# Mutating a nanobody against a Roseibium DUF2218 protein

The target was a DUF2218 domain-containing protein from Roseibium, possibly a single domain of it, and the binder was a 125-residue nanobody.

Target sequence: MRHSIKTVVQTESARKYLQQLCKHFAHKVPANWTEEAGSVTFPYGDCTMQATESELVIQCETGEPGNIALLKDVIESHLQKFAWRETPQLIWQEHQAAAS

Starting nanobody: QVQLQESGGGLVQAGGSLRLSCAASGRSIIHLIVGWFRQAPGKEREFVAAITVLDGSTKYVDSVKGRFTISRDNSKNTVYLEMNSLKPEDTAVYYCGATYIFGRGNYGPSEFDYWGQGTQVTVSS

The two are predicted to dock like this:
């Protein structure tokens, strides 16, 4: 069973936050990014990010449902740290898919 | 958004014991690795002990093995460092730090993202 989560954050600093997140995690785990797209491979799941001028989209997935809370926690804590001036509230949408 | 506050430091004679607490607020520490570090004047902050809060697994620097014990109480969102058989060379400011991941399996301060303010431990001879 694959589990995925997605959040869309409205912000004019989306490209900045994407780079901050990916650059920070790259010290610890595989990560790649451009100005508009990024990926991070955590031990507990995989996250991708897309940034426009006004929007940061973060999607994560895992095969272990217990890791969903951890994925939310790691993304929220770091984004809120970097976005201290605007303190964004992350609302996640969750989906399940049968394992292929 | 996790906030860490150390307590329990003080003055103790060599051979004595202290128990340090790292109380967390703002977020649960259940998904964190919490570590204790110490810094003596003029020296770099050095690793002492760490615990993976979820499963309870621990690591210690060699110089404190058998004397220090790290533990957690998830109901209080708190990690402890019980320090026994204290020596003058244990004198330092003790900091708790937290992170969601270790990148290279080392316990350097750069691996930790959240820090407390520190608590002084002074061991007199």
């Amino acid at each position: 069973m694959r589990h995925s989560i997605k959040t869309v954050v409205q912000t004019e600093s989306a490209r900045k936050y994407l780079q901050q997140l990916c650059k920070h995690f790259a010290h610890k785990v595989p990560a790649n990014w451009t100005e508009e797209a990024g990926s991070v491979t955590f031990p507990y799941g995989d996250c991708t990010m897309q940034a426009t001028e006004s929007e940061l989209v973060i999607q994560c997935e895992t095969g272990e449902p217990g890791n969903i809370a951890l994925l939310k926690d790691v993304i929220e804590s770091h984004l809120q740290k970097f976005a201290w001036r605007e303190t964004p509230q992350l609302i996640w949408q969750e989906h399940q898919a049968a394992a292929s | 958004q996790v906030q860490l506050q150390e307590s329990g430091g003080g003055l103790v004679q060599a051979g004595g014991s202290l128990r340090l607490s790292c109380a967390a607020s703002g977020r649960s520490i259940i998904h964190l690795i919490v570590g204790w570090f110490r810094q003596a004047p003029g020296k770099e902050r050095e690793f002492v002990a760490a615990i993976t809060v979820l499963d309870g697994s621990t690591k210690y620097v060699d110089s404190v093995k058998g004397r220090f014990t790290i533990s957690r109480d998830n109901s209080k969102n708190t990690v402890y460092l019980e320090m026994n058989s204290l020596k003058p060379e244990d004198t330092a400011v003790y900091y708790c730090g937290a992170t969601y991941i270790f990148g290279r399996g080392n316990y350097g301060p750069s691996e930790f993202d959240y820090w407390g303010q520190g608590t002084q431990v002074t061991v007199s001879s």

The target's site combined helical residues from His24 to Lys28 and Ala69 to Lys81 with strand residue Phe42 and loop residues Val29, Pro43 and Tyr44. The nanobody approached it through its CDR1 and CDR3 loops. Numbering is sequential along each chain.

Every structure and every effect on binding came from computation, not experiment. Each trial mutated the best design so far, called the template, and was compared with it.

## 1. Arg27Tyr + Asp113Tyr + Tyr114Gln

Introduced into the starting binder, these mutations were a large setback for predicted binding. CDR1 Arg27 had formed salt bridges with target Asp73 and Glu76. In CDR3, Asp113 had paired with target Lys28 and hydrogen-bonded to His24 and His78, while Tyr114 had hydrogen-bonded to Ser77. The variant lacked both charges and could not be placed reliably, though no single mutation could be blamed.

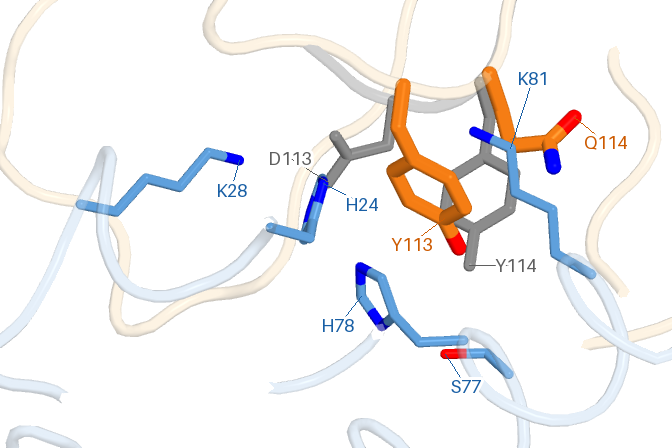
Asp113Tyr and Tyr114Gln overlaid on the earlier pose near target His24, Lys28, Ser77 and His78, with old side chains gray, new ones orange and target residues blue. In every panel, a dashed line is a polar contact in that particular model; the discussion ignores those that don't recur across predictions.

## 2. Tyr100Phe + Ile101Val + Tyr114Gly

In simulations, this CDR3 variant bound far less favorably than the template. Tyr100 had rested against target Leu70, Asp73, Val74, Ser77 and His78, and Ile101 against Phe25, Lys28, Val29, Phe42 and Tyr44. Removing a hydroxyl, a methylene and the whole Tyr114 side chain plausibly loosened the fit, and no dependable pose emerged.

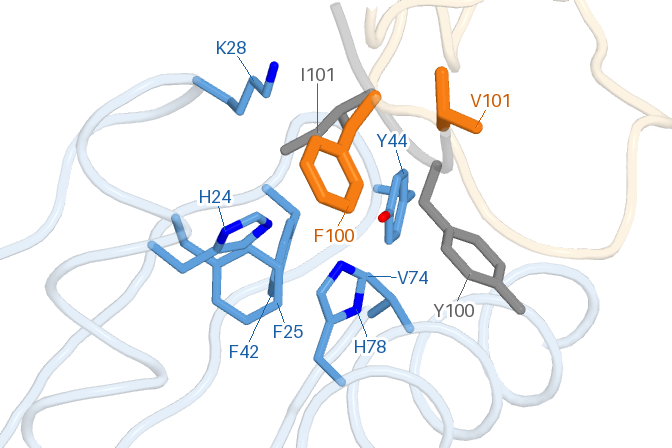
Tyr100Phe and Ile101Val beside target Phe25, Phe42, Tyr44, Val74 and His78.

## 3. His31Met

His31Met was notable for severely impairing predicted binding. In CDR1, His31 had touched target Ala69 and Leu70 and hydrogen-bonded to Asp73. Methionine can supply nonpolar contact but cannot donate that bond, which may explain why the binding mode became uncertain.

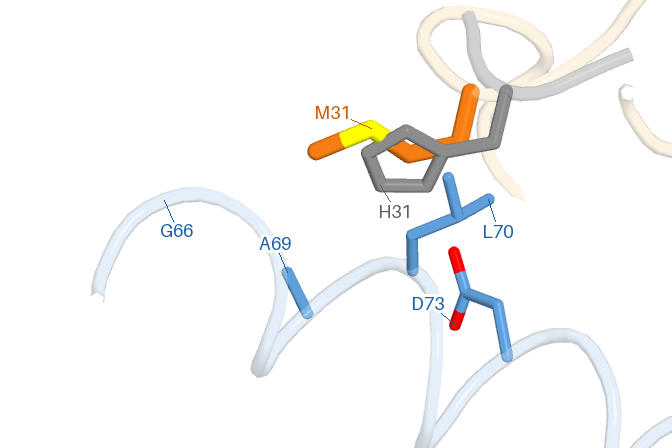
His31Met near target Ala69, Leu70 and Asp73.

## 4. Arg27Leu

The computed verdict on Arg27Leu was that it made little difference. Leucine gave up the salt bridges to target Asp73 and Glu76 and only grazed Ser77. Binder Thr99 lost its hydrogen bond to Lys28, and Ile101 lost packing on Lys28 and Phe42. New hydrogen bonds may have compensated: Tyr100 reached Ser77 and the Asp73 backbone, and the Ile101 backbone reached Tyr44. The template kept arginine.

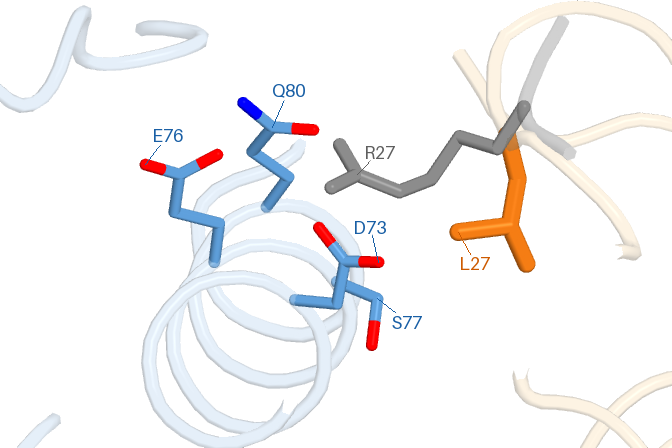
Arg27Leu near target Asp73, Glu76 and Ser77.

## 5. Leu54Val + Phe102Pro + Pro109Ala

With these mutations installed, the nanobody was predicted to be a superior binder. CDR3 Phe102 had only brushed target Lys28, and its replacement made no lasting contact. CDR2 position 54 and CDR3 position 109 had none before or after.

The differences appeared nearby. Target His78 traded its hydrogen bond with binder Asp113 for one with Tyr114, which also packed against it, while Asp113 gained packing on His24. Moving a proline may have reshaped CDR3, but no mutation was isolated. All three entered the template.

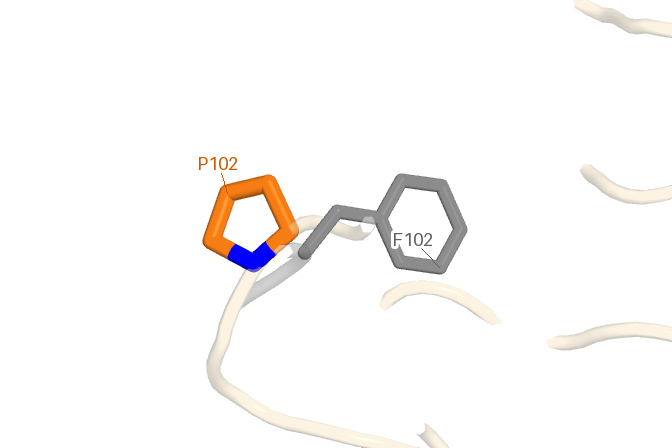
Phe102Pro with the old binder overlaid on the new pose and no target residue close enough to draw.

## 6. Thr99Ile

Swapping in Thr99Ile left a weaker predicted binder. The CDR3 threonine had hydrogen-bonded to target Lys28, which isoleucine, lacking a hydroxyl, scarcely touched. Binder Ile101 lost packing on Phe25 and Lys28, and the Tyr100 backbone lost a hydrogen bond to Tyr44. New contacts with target Ser77, Leu70 and Pro43 apparently did not make up for this.

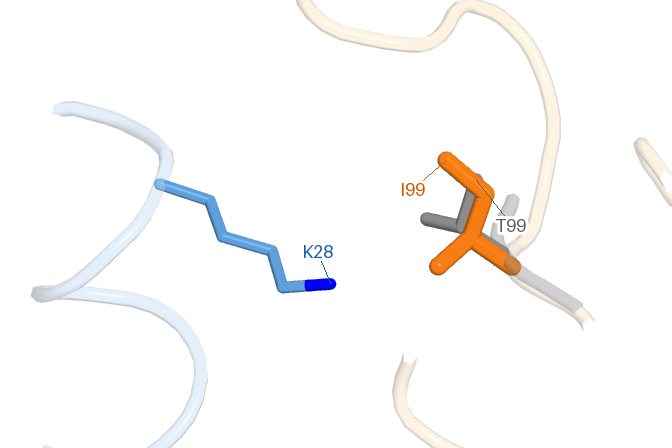
Thr99Ile beside target Lys28.

## 7. Ser28Tyr

Introduced into CDR1, Ser28Tyr was a major setback for modelled binding. Binder Ser28 had no persistent target contact, so lost contacts did not explain the absence of a reliable pose. The large ring may have crowded the neighboring target helix or disturbed the loop.

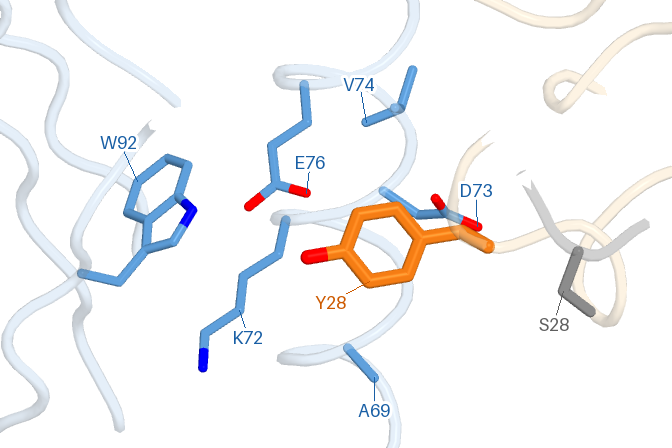
Ser28Tyr overlaid on the earlier pose near target Ala69, Lys72, Asp73 and Glu76.

## 8. Ser28Asp + Tyr100Ala + Glu111Thr

The simulated variant bound much less favorably than the template. Alanine removed the ring that had covered target Asp73, Val74, Ser77 and His78, while binder Asp28 added negative charge near an acidic stretch of the target. CDR3 Glu111 had bonded to target Lys28 through its backbone, which threonine could in principle also do. With no trustworthy pose, these effects could not be separated.

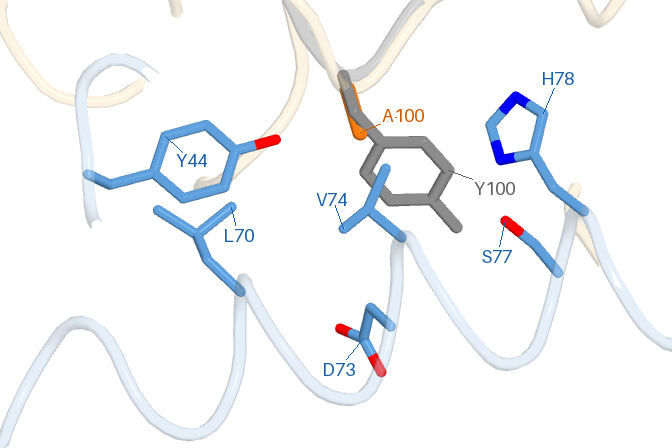
Tyr100Ala near target Asp73, Val74, Ser77 and His78.

## 9. Tyr114Gln

Tyr114Gln merited attention because it sharply reduced predicted binding on its own. Tyrosine had hydrogen-bonded to target Ser77 and His78 and packed against His78 and Lys81. Glutamine can also form hydrogen bonds, yet the complex could not be modelled with confidence, suggesting that the ring's reach and flat surface mattered.

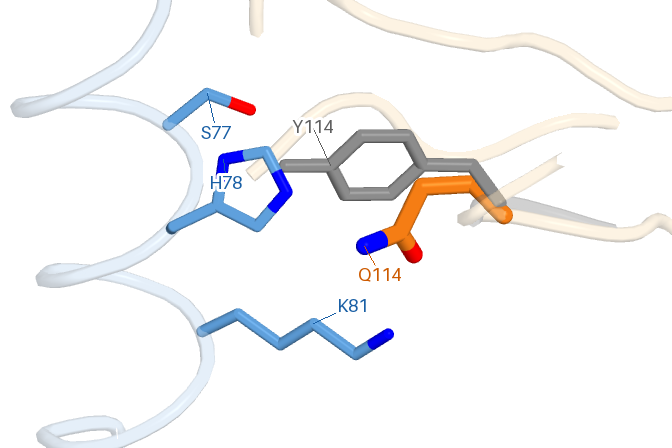
Tyr114Gln overlaid on the earlier pose beside target Ser77, His78 and Lys81.

## 10. His31Gly + Tyr100Leu + Asp113Glu

This combination was computed to be strongly detrimental. Glycine removed the side chain that bonded to target Asp73, and leucine replaced the ring lying along that same helix. Glutamate kept the charge facing target Lys28 but extended it by a carbon. Any of these could have left the pose unresolved.

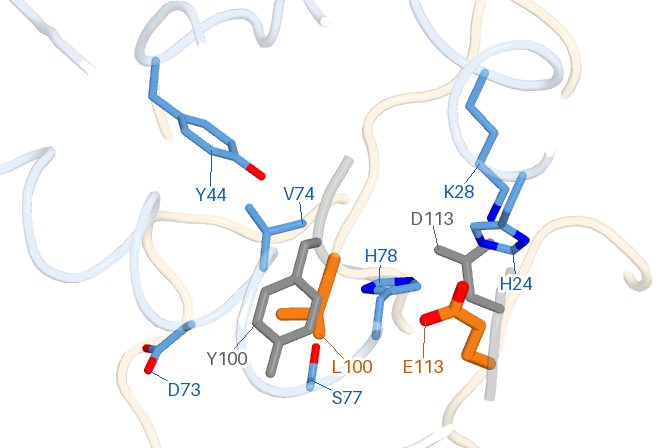
Tyr100Leu and Asp113Glu near target His24, Lys28, Val74 and His78.

## 11. Arg27Ile + His31Phe + Tyr100Asn

With these mutations in place, the nanobody was a far inferior binder in the model. All three original residues had touched target Asp73. Isoleucine and phenylalanine offered its carboxylate no polar partner, and asparagine offered target Val74 little nonpolar surface. Together, these changes may explain why no convincing complex emerged.

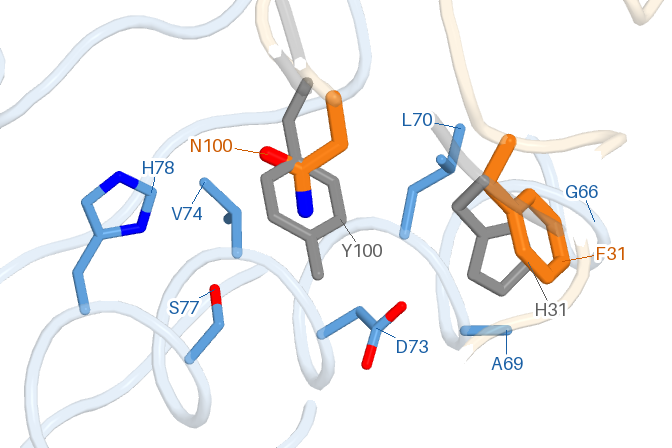
Tyr100Asn and His31Phe near target Leu70, Asp73, Val74 and His78.

## 12. Arg27Tyr

Swapping in Arg27Tyr left a much weaker predicted binder, with no reliable pose. Arginine had lain against target Asp73, Glu76 and Ser77, forming salt bridges with the acids. Because leucine had been tolerated in the earlier template, charge loss alone was an unlikely explanation. The rigid, bulky ring may have fitted poorly.

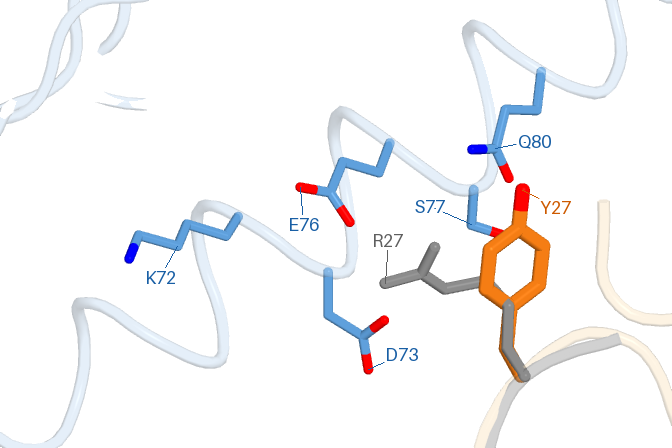
Arg27Tyr overlaid on the earlier pose near target Asp73, Glu76 and Ser77.

## 13. Thr99Tyr

In this binder, Thr99Tyr was a setback for computed binding. Despite its hydroxyl, tyrosine lost the hydrogen bond to target Lys28 and hardly reached it. As with isoleucine, binder Ile101 slipped off Phe25 and Lys28 and the Tyr100 backbone released Tyr44, although Pro102 gained packing on Pro43 and Tyr44. The repeated losses suggested that a small residue at position 99 helped seat CDR3.

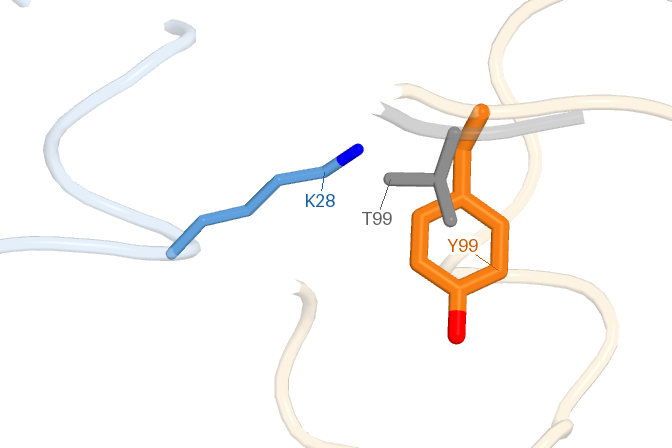
Thr99Tyr beside target Lys28.

## 14. Ser28Gly + Phe112Tyr + Tyr114Glu

In simulations, this variant bound far less favorably than the template and had no dependable pose. Binder Ser28 had made no steady contact, and CDR3 Phe112 had only skimmed target Lys28. Glutamate removed the Tyr114 ring from target His78 and Lys81, a plausible cause given trial 9, though the other mutations may have contributed.

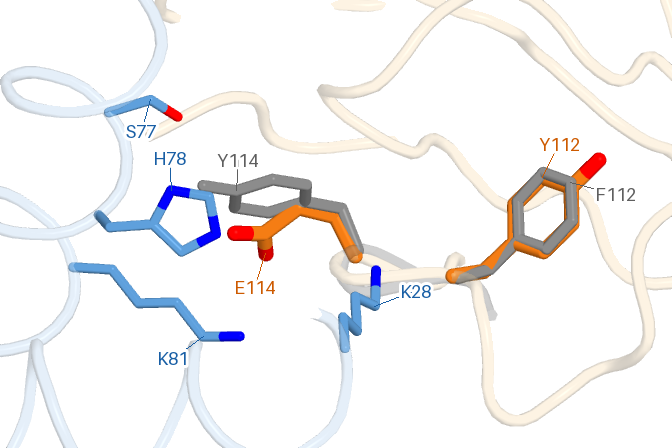
Tyr114Glu and Phe112Tyr overlaid on the earlier pose near target Lys28, Ser77, His78 and Lys81.

## 15. Arg27Phe + Tyr100His + Ile101Leu

This set was of interest because it greatly impaired predicted binding. Phenylalanine put an uncharged ring beside target Asp73 and Glu76, and histidine shrank the ring facing Val74 and His78. Leucine shifted the branch point of the side chain nestled among target Phe25, Val29 and Phe42. The pose was too uncertain to show which change mattered.

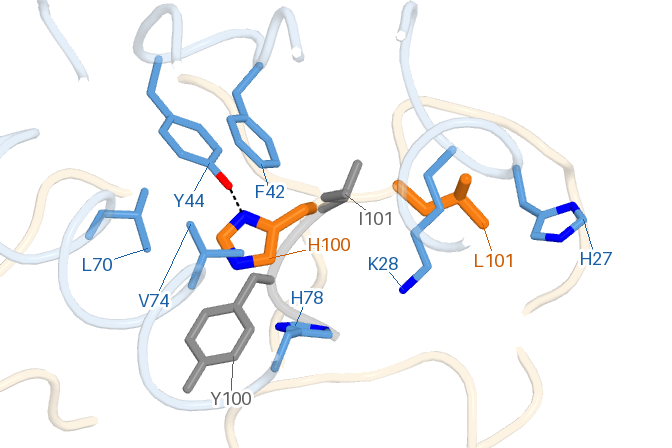
Tyr100His and Ile101Leu near target Lys28, Phe42, Val74 and His78.

## 16. Tyr114Thr

The computed verdict on Tyr114Thr was strongly unfavorable, and the variant could not be positioned confidently. Threonine kept a hydroxyl but was probably too short to reproduce tyrosine's bonds to target Ser77 and His78 or its packing on His78 and Lys81. As with glutamine, polarity alone seemed insufficient.

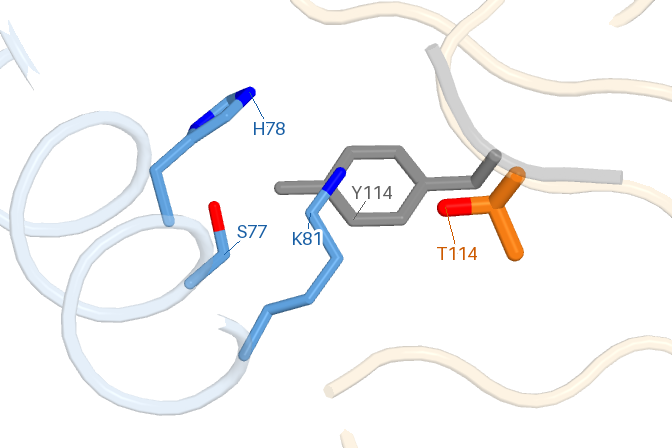
Tyr114Thr near target Ser77, His78 and Lys81.

## 17. Gly103Pro

With Gly103Pro installed, the nanobody was predicted to be a better binder. Neither residue at this CDR3 position touched the target consistently, so contacts did not explain the gain. Proline restricts the backbone far more than glycine and, next to Pro102, may have held the loop in a suitable shape. The mutation joined the template.

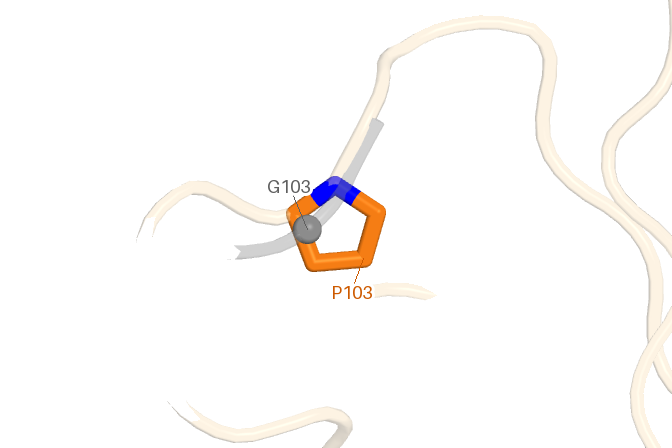
Gly103Pro, with no target residue close enough to draw.

## 18. His31Trp

Swapping in His31Trp left a weaker binder in the model. Tryptophan packed against target Ala69, Leu70 and Asp73 but made no hydrogen bond to Asp73. Binder Tyr100 picked up such a bond, along with packing on Leu70, while Arg27 lost its packing on Asp73. As with methionine, nonpolar bulk seemed a poor substitute for a well-placed donor.

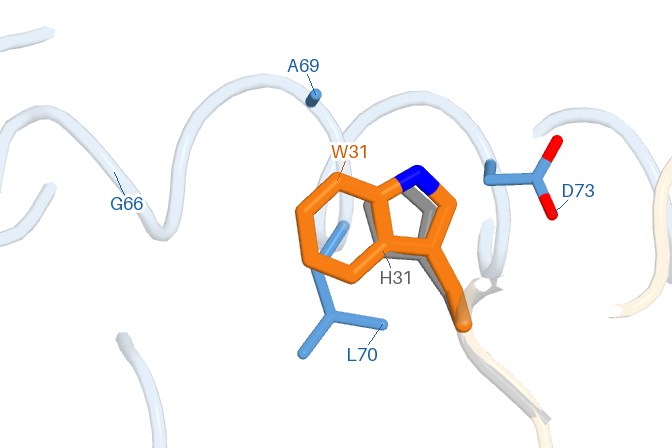
His31Trp beside target Ala69, Leu70 and Asp73.

## 19. Ile30Ser + His31Asn + Gly108Pro

Together, these mutations were about neutral for predicted binding. Asparagine kept the hydrogen bond to target Asp73 and the packing on Leu70, but lost Ala69. CDR1 position 30 and CDR3 position 108 remained without steady contacts, and binder Tyr100 exchanged packing on His78 for Leu70. The result was consistent with position 31 needing a compact donor, although asparagine was not tested alone. The template was unchanged.

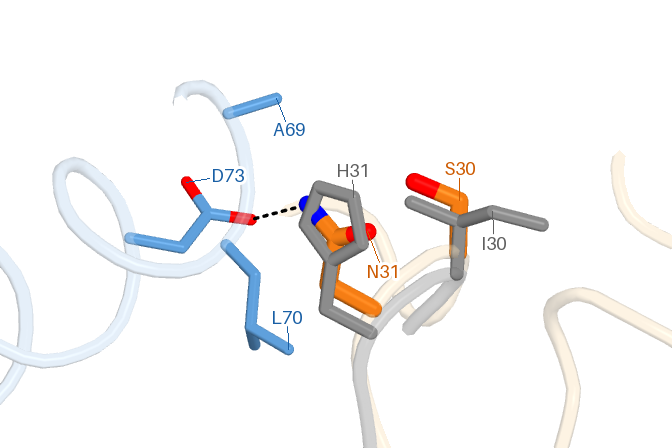
His31Asn and Ile30Ser near target Ala69, Leu70 and Asp73.

## The best design

The best design came from trial 17 and carried Leu54Val + Phe102Pro + Gly103Pro + Pro109Ala. It was predicted to bind far better than the starting nanobody, with moderate confidence in the modelled interface.

Final sequence: QVQLQESGGGLVQAGGSLRLSCAASGRSIIHLIVGWFRQAPGKEREFVAAITVVDGSTKYVDSVKGRFTISRDNSKNTVYLEMNSLKPEDTAVYYCGATYIPPRGNYGASEFDYWGQGTQVTVSS

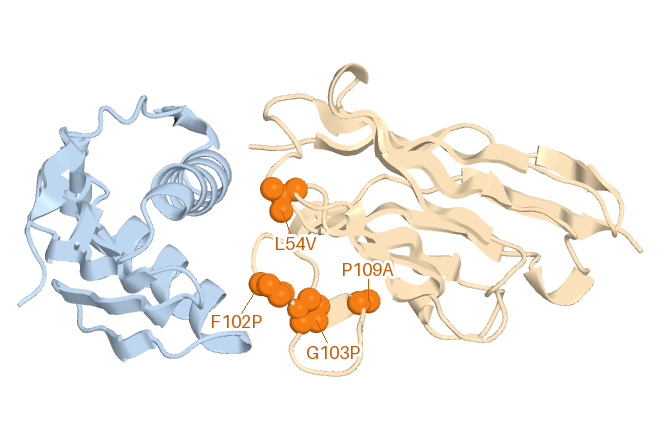
The final complex, with the target pale blue, the binder pale orange and side chains differing from the start as orange spheres.

## What the target wants from a binder

The predictions favored keeping the main contact residues. Binder Tyr100 supplied a broad ring along the target helix from Asp73 to His78, and Ile101 a branched hydrophobe against Phe25, Val29 and Phe42. Target Lys28 was met by the small hydroxyl side chain of Thr99, the charge of Asp113 and the backbone of Glu111. Positions 100, 101, 111 and 113 were only mutated in combinations, so their individual requirements remained uncertain.

Single mutations gave firmer support for tyrosine at binder position 114, facing target Ser77 and His78, and for a compact hydrogen-bond donor at 31, facing Asp73. Arginine at 27 complemented the acidic patch, though leucine was tolerated.

The models disfavored tyrosine at 27 or 28, methionine or tryptophan at 31, larger residues at 99 and smaller polar residues at 114. The predicted gains came from positions without steady target contact, most clearly proline at 103, suggesting that this site favors a well-shaped CDR3 supporting the existing contacts.